Designing a nanobody against the Shewanella integron cassette protein Hfx-Cass5

The target is the Hfx-Cass5 domain-containing protein: MEVIERVEILENNQLIVVLASGGDPSYQYIYREAAEVNWDNNLKAFKSPPPREWSHSDWFHHIIKVAKNCSINLSLNNETTWVNIPNNVKEQMLVCKNT

The starting nanobody, numbered sequentially like the target: EVQLVESGGGLVQPGGSLRLSCAASGRTDSIDQMAWFRQAPGQEREFVAGINLLLNVELYADSVRGRFTNSRDNSKNTLYLQMNSLRAEDTAVYYCAAFELYTGPGSRDLDVSVYWGQGTLVTVSS

All structures and binding outcomes here are computer predictions, not measurements.

1. Binder Ile51 grazes target Val95, and binder Ser107 has no steady contact. What is the verdict on I51L with S107Y? Neutral: predicted binding is flat, so the starting design remains the incumbent. Tyr107 reaches target Ala35, but binder Thr103 loses target Val66, perhaps an even trade.

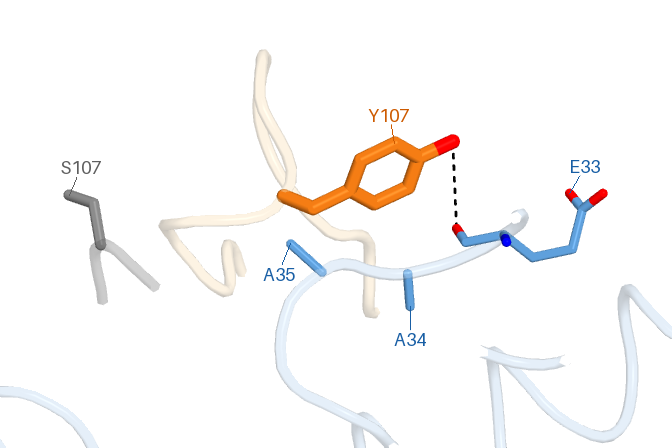
S107Y near target Glu33, Ala34 and Ala35, with the old side chain gray, the new one orange and target residues blue. The close-ups each come from a single predicted structure, whose polar contacts are dashed; some don't hold up in repeat predictions, and the text doesn't count them.

2. Binder Asp32 forms a salt bridge with target Lys65, Phe99 rests against target Cys96 and Thr99, and Asp111 has no steady partner. Would D32Q, F99T and D111L change binding? Yes, it is predicted to be far weaker, with no reliable pose. Neutral glutamine cannot keep the salt bridge, which may contribute. The incumbent stays.

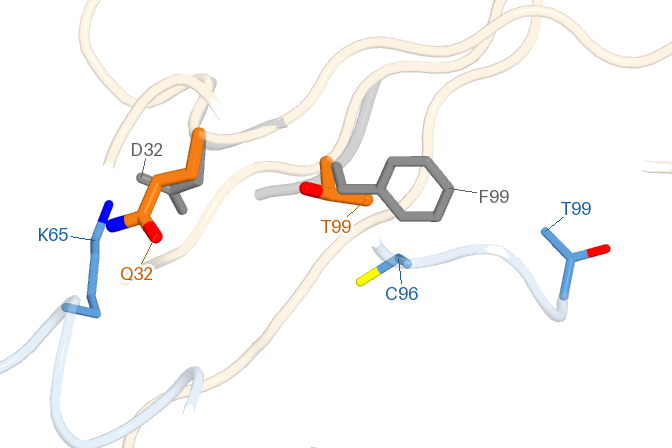
F99T and D32Q with target Lys65, Cys96 and Thr99.

3. Binder Gln33 lies against target Val95 and Cys96, hydrogen-bonding to the latter's backbone. Binder Leu101 touches target His61, while Asp109 has no steady contact. Do Q33I, L101I and D109Y improve binding? Yes, in the prediction, and this variant becomes the incumbent. The pose shifts: Ile33 keeps both neighbours without the hydrogen bond, Ile101 adds target Lys65 and Cys96, and Tyr109's backbone bonds to target His62. Closer nonpolar contact plausibly outweighs the framework's lost contacts with target Lys97 and Thr99.

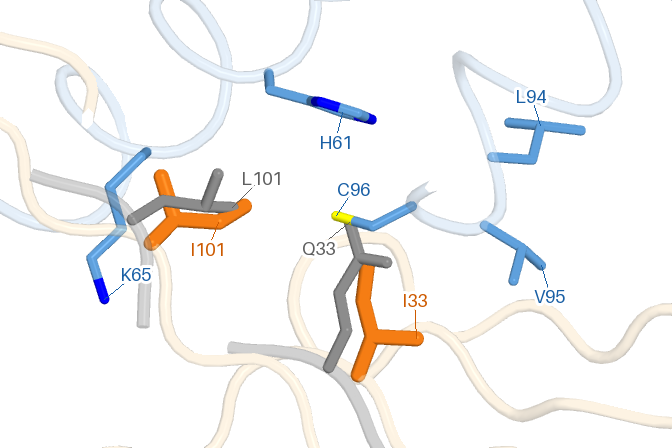
Q33I and L101I with target His61, Lys65, Val95 and Cys96.

4. Binder Ile101 sits against target His61, Lys65 and Cys96, Ser107 now meets target His62 and Val66, and Val114 has no steady partner. Are I101Y, S107Y and V114Q tolerated? No, predicted affinity falls, and the incumbent holds. Tyr107 finds target Ala35, Glu36 and Trp54, and Gln114 skims target Thr99. Tyr101 hydrogen-bonds to target His61 but loses its other partners, suggesting that a ring fits poorly here.

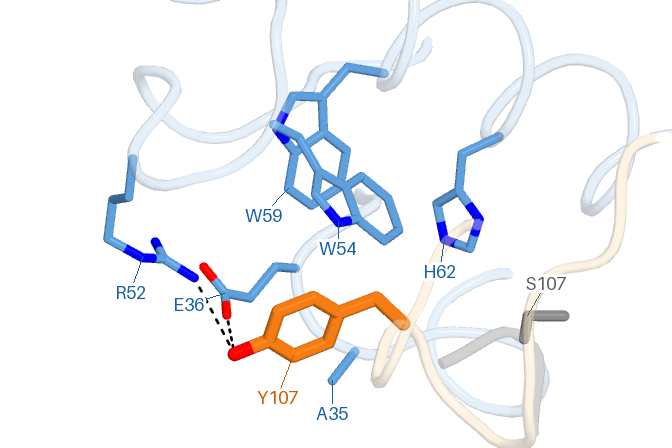
S107Y with target Ala35, Glu36 and Trp54.

5. Binder Asp32 pairs with target Lys65, Phe99 touches target Cys96, and Ile101 contacts both, plus target His61. Is binding better with D32E, F99Y and I101H? No, it is predicted to be far worse, and the variant is dropped. Glu32 keeps the salt bridge and His101 hydrogen-bonds to target His61, but packing on target Lys65 and Cys96 thins. Polar bonds apparently do not make up for a looser fit.

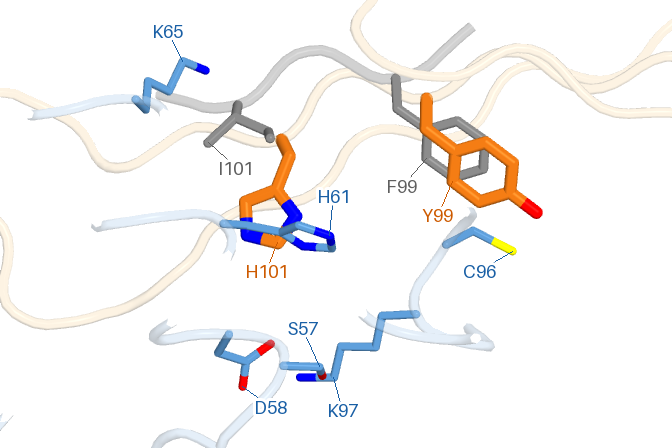
I101H and F99Y with target His61, Lys65 and Cys96.

6. Binder Phe99 leans on target Cys96, and binder Val114 has no steady contact. Do F99K and V114A hurt or help? They help predicted binding, giving a new incumbent. Lys99 hydrogen-bonds to the backbone of target Cys96 and Thr99, while Ala114 only brushes Thr99. Lysine's flexible, amine-tipped chain probably suits the exposed backbone oxygens there, though the alanine may share the credit.

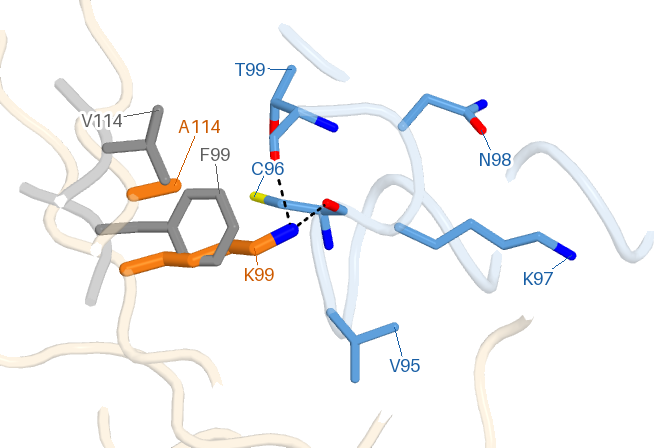
F99K and V114A with target Cys96, Lys97 and Thr99.

7. Binder Asp32 holds target Lys65, Asn52 hydrogen-bonds to the backbone of target Leu94, and Pro105 has no steady partner. What is the verdict on D32H, N52G and P105E? Very unfavourable: predicted binding drops sharply and no dependable pose emerges. Removing two polar anchors together is a likely cause. The incumbent stays.

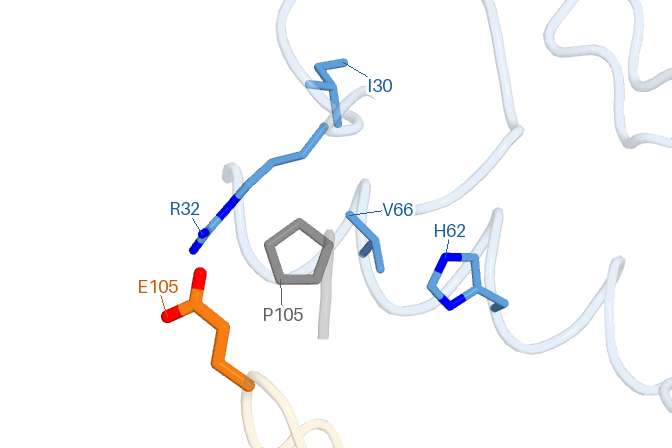
P105E with target Ile30, Arg32, His62 and Val66.

8. Binder Ile101 contacts target His61 and Lys65, Pro105 is free, and Arg108 grazes target Glu36 and Trp54. Would I101Q, P105V and R108D alter binding? Yes, it is modelled as far weaker, without a settled pose, so they are discarded. Glutamine sacrifices a nonpolar side chain, and aspartate may be repelled by target Glu36.

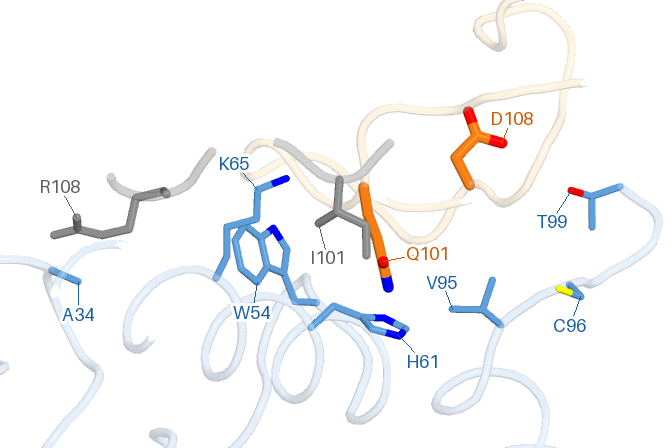
I101Q and R108D with target Trp54, His61 and Lys65.

9. Binder Ile101 rests on target His61 and Lys65, Ser107 skims target Trp54 and His62, and Leu110 nestles among target Trp54, Asp58, His61 and His62. Do I101R, S107D and L110I improve binding? No, the prediction is much worse, with no trustworthy pose, and the incumbent remains. Arginine beside target Lys65 could clash in charge, and isoleucine's branching may not fit leucine's niche.

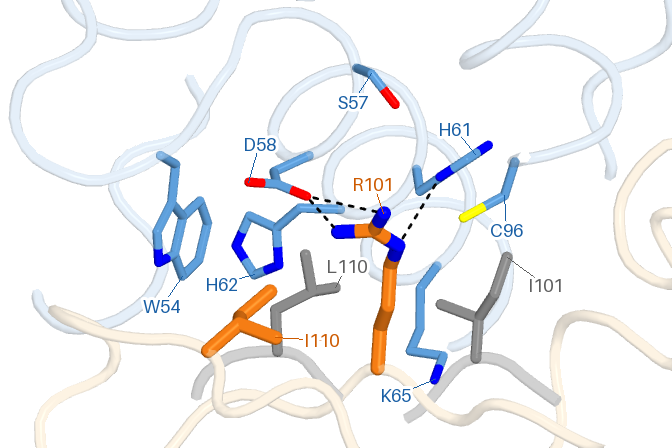
I101R and L110I with target Trp54, Asp58, His61, His62 and Lys65.

10. Binder Pro105 is free, Leu110 occupies that niche beside target Trp54, and Val112 touches target Cys96 and Thr99. Are P105Q, L110K and V112Y tolerated? No, much predicted affinity is lost, and the incumbent stands. Gln105 only grazes the target around Arg32, while Lys110 and Tyr112 have no steady contacts. Charge at one position and bulk at the other probably unseat this part of CDR3.

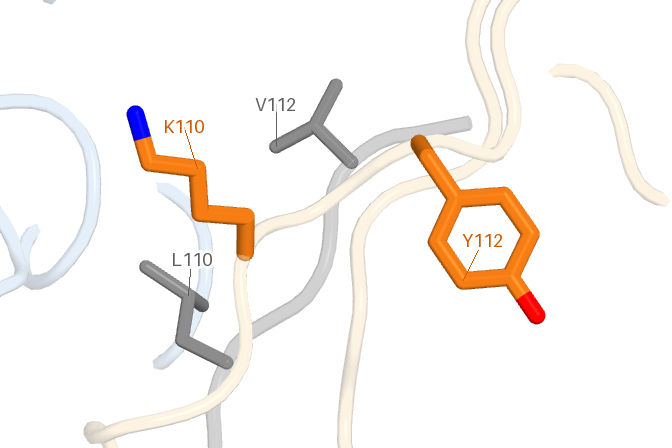
L110K and V112Y, with the old binder laid onto the new pose.

11. Binder Ile33 contacts target Val95 and Cys96, Lys99 bonds to the backbone of target Cys96 and Thr99, and Tyr109 brushes target Trp54. Is binding better with the reversions I33Q, K99F and Y109D? No, it is predicted to be worse, so the incumbent stays. Gln33 regains its hydrogen bond and Asp109 still brushes target Trp54, but Phe99 cannot make lysine's bonds. That supports lysine's value without isolating it.

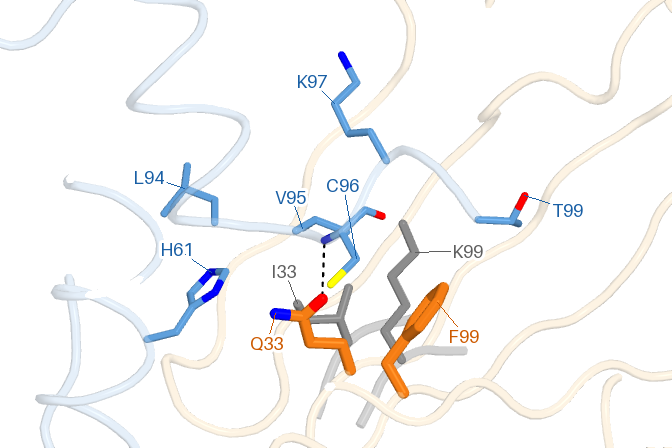
I33Q and K99F with target Val95, Cys96 and Thr99.

12. Binder Leu55 lies against target Phe60, Ile64 and Leu76, sharing a backbone hydrogen bond with the last, while Gly106 skims target Ala34 and Ala35. Do L55D and G106F hurt or help? They hurt predicted binding badly, leave the pose uncertain and are dropped. Burying a charge in a greasy patch is usually costly, and losing glycine may also strain CDR3.

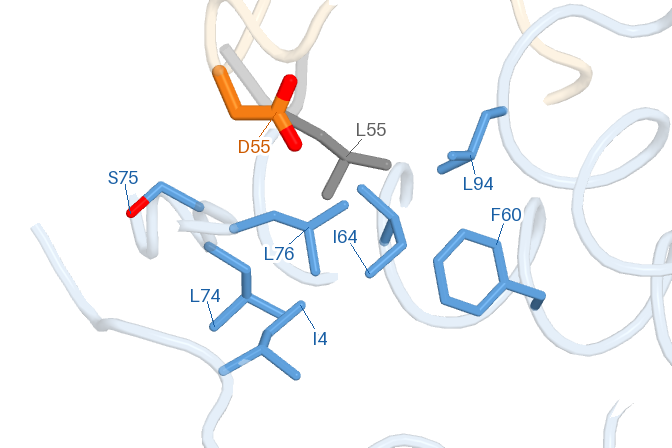
L55D with target Phe60, Ile64 and Leu76.

13. Binder Asn52 bonds to target Leu94's backbone, Leu59 touches target Glu91 and Val95, and Ala114 grazes target Thr99. What is the verdict on N52Y, L59W and A114Y? Strongly unfavourable in the prediction, so the incumbent holds. Tyr52 and Trp59 both reach target Val95, but the hydrogen bond disappears and the pose shifts. The large rings seem to displace the binder, whose Ile33, Phe47 and Leu54 each lose a contact.

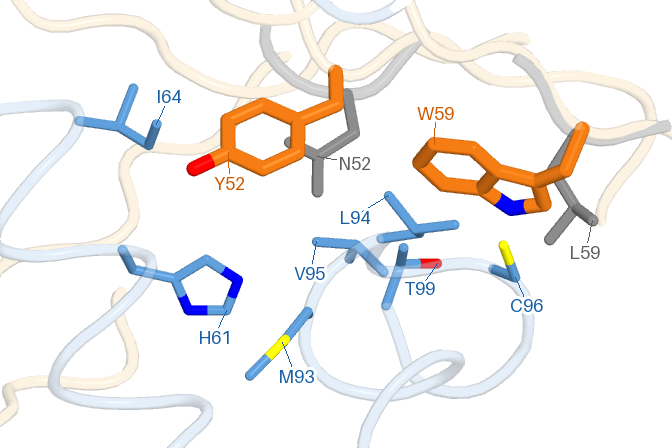
L59W and N52Y with target His61, Leu94, Val95 and Cys96.

14. Binder Asp32 pairs with target Lys65, and binder Pro105 has no steady contact. Would D32N and P105V change binding? Yes, it is expected to be far weaker, with no reliable pose, and the incumbent remains. Asparagine keeps aspartate's size without its charge, which points to the salt bridge, although valine could also disturb CDR3.

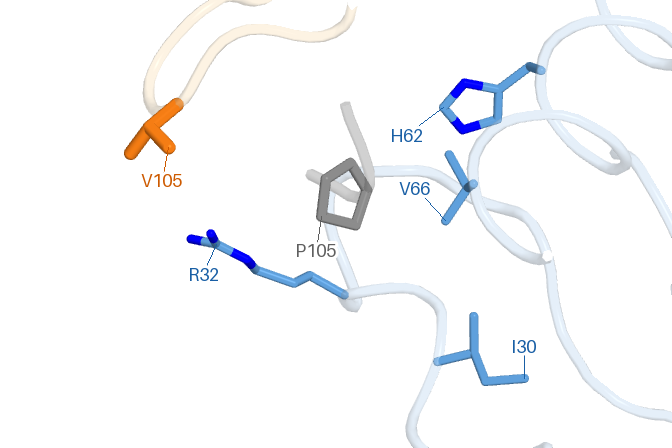
P105V with target Ile30, Arg32, His62 and Val66.

15. Binder Asp32 again holds target Lys65, Ile33 touches target Val95 and Cys96, and Pro105 is free. Do D32E, I33L and P105G improve binding? No, predicted binding is far worse and the pose unresolved, so they are discarded. Charge and greasiness survive, so side-chain shape or a floppier loop may be responsible.

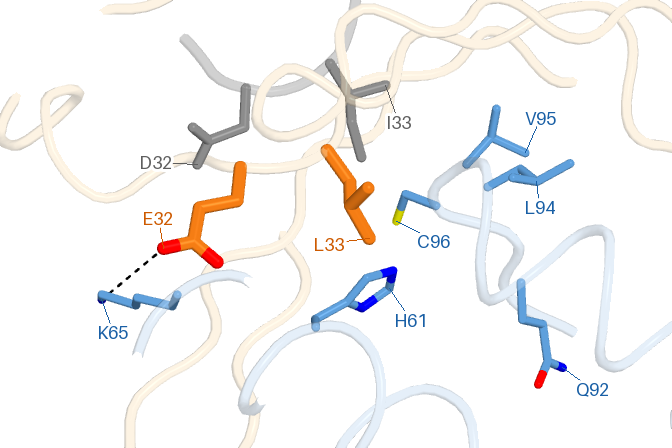
I33L and D32E with target Lys65, Val95 and Cys96.

16. Binder Val57 contacts target Leu76 and Leu94, Pro105 is free, and Val112 touches target Cys96 and Thr99. Are V57I, P105R and V112I tolerated? Yes, predicted affinity even improves, making this the incumbent. Ile57 trades target Leu94 for Asn77, and Ile112 adds target His61. Arg105 hydrogen-bonds to the backbone of target Tyr29, Ile30 and Arg32. This new foothold plausibly outweighs repulsion from Arg32's like charge, though all three mutations may contribute.

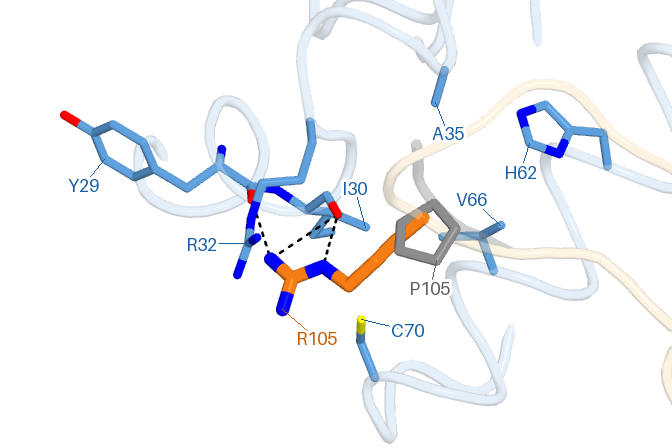
P105R with target Tyr29, Ile30 and Arg32.

17. Binder Ile101 contacts target His61 and Lys65, Arg108 now forms a salt bridge with target Glu36 beside Trp54 and Trp59, and Ile112 meets target His61, Cys96 and Thr99. Is binding better with I101W, R108F and I112Y? No, it is computed to be far worse, with no dependable pose. The salt bridge is impossible, and the rings probably crowd both isoleucine sites. The incumbent stays.

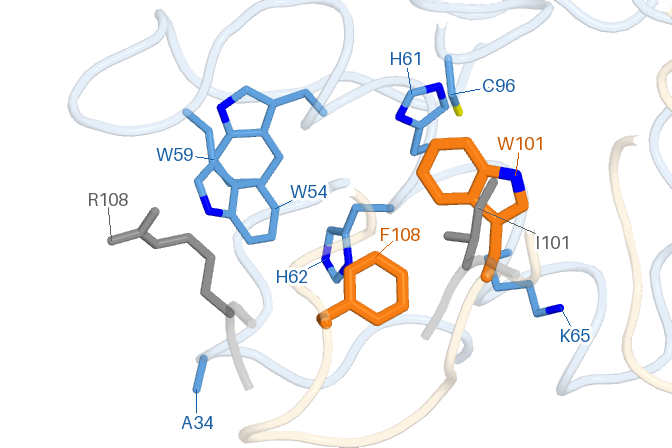
R108F and I101W with target Trp54, Trp59, His61 and Lys65.

18. Binder Leu59 touches target Leu94, Thr103 hydrogen-bonds to target His62 and rests on Lys65, and Ile112 contacts target His61, Cys96 and Thr99. Do L59F, T103Y and I112T hurt or help? They greatly hurt predicted binding, leave no settled pose and are dropped. Tyrosine may be too large for threonine's site, while Thr112 offers less nonpolar surface.

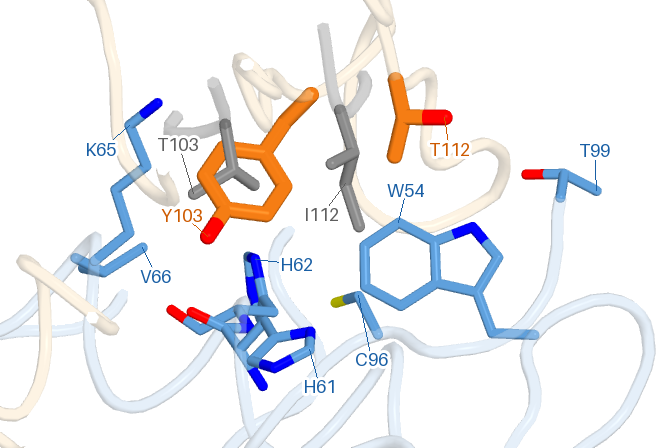
T103Y and I112T with target His61, His62, Lys65, Cys96 and Thr99.

Variant 16 is the best overall, carrying Q33I, V57I, F99K, L101I, P105R, D109Y, V112I and V114A. It has a confidently modelled interface and is predicted to bind far better than the starting design.

Its sequence is: EVQLVESGGGLVQPGGSLRLSCAASGRTDSIDIMAWFRQAPGQEREFVAGINLLLNIELYADSVRGRFTNSRDNSKNTLYLQMNSLRAEDTAVYYCAAKEIYTGRGSRYLDISAYWGQGTLVTVSS

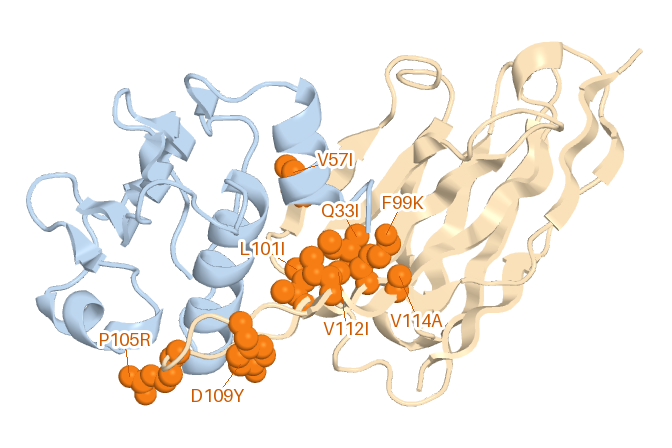
The final complex, with the target pale blue, the binder pale orange and side chains that differ from the start as orange spheres.

What does this target want from a binder? The predictions favor aliphatic side chains at the centre: binder Ile101, Leu110 and Ile112 around target His61, Ile33 on target Val95 and Cys96, and Leu54, Leu55 and Ile57 along the surface around target Ile64 and Leu76. They also favor well-placed polar anchors. Binder Asp32 and Arg108 pair with target Lys65 and Glu36, Thr103 bonds to target His62, and Asn52, Lys99 and Arg105 bond to the target's backbone.

The predictions disfavor replacing binder Asp32, even with glutamate, putting rings or polar groups at 101, introducing charge at 55 or 110, and adding aromatic bulk at 52, 59, 103 or 112. Because every variant combines mutations, these preferences are inferences rather than tests of single residues.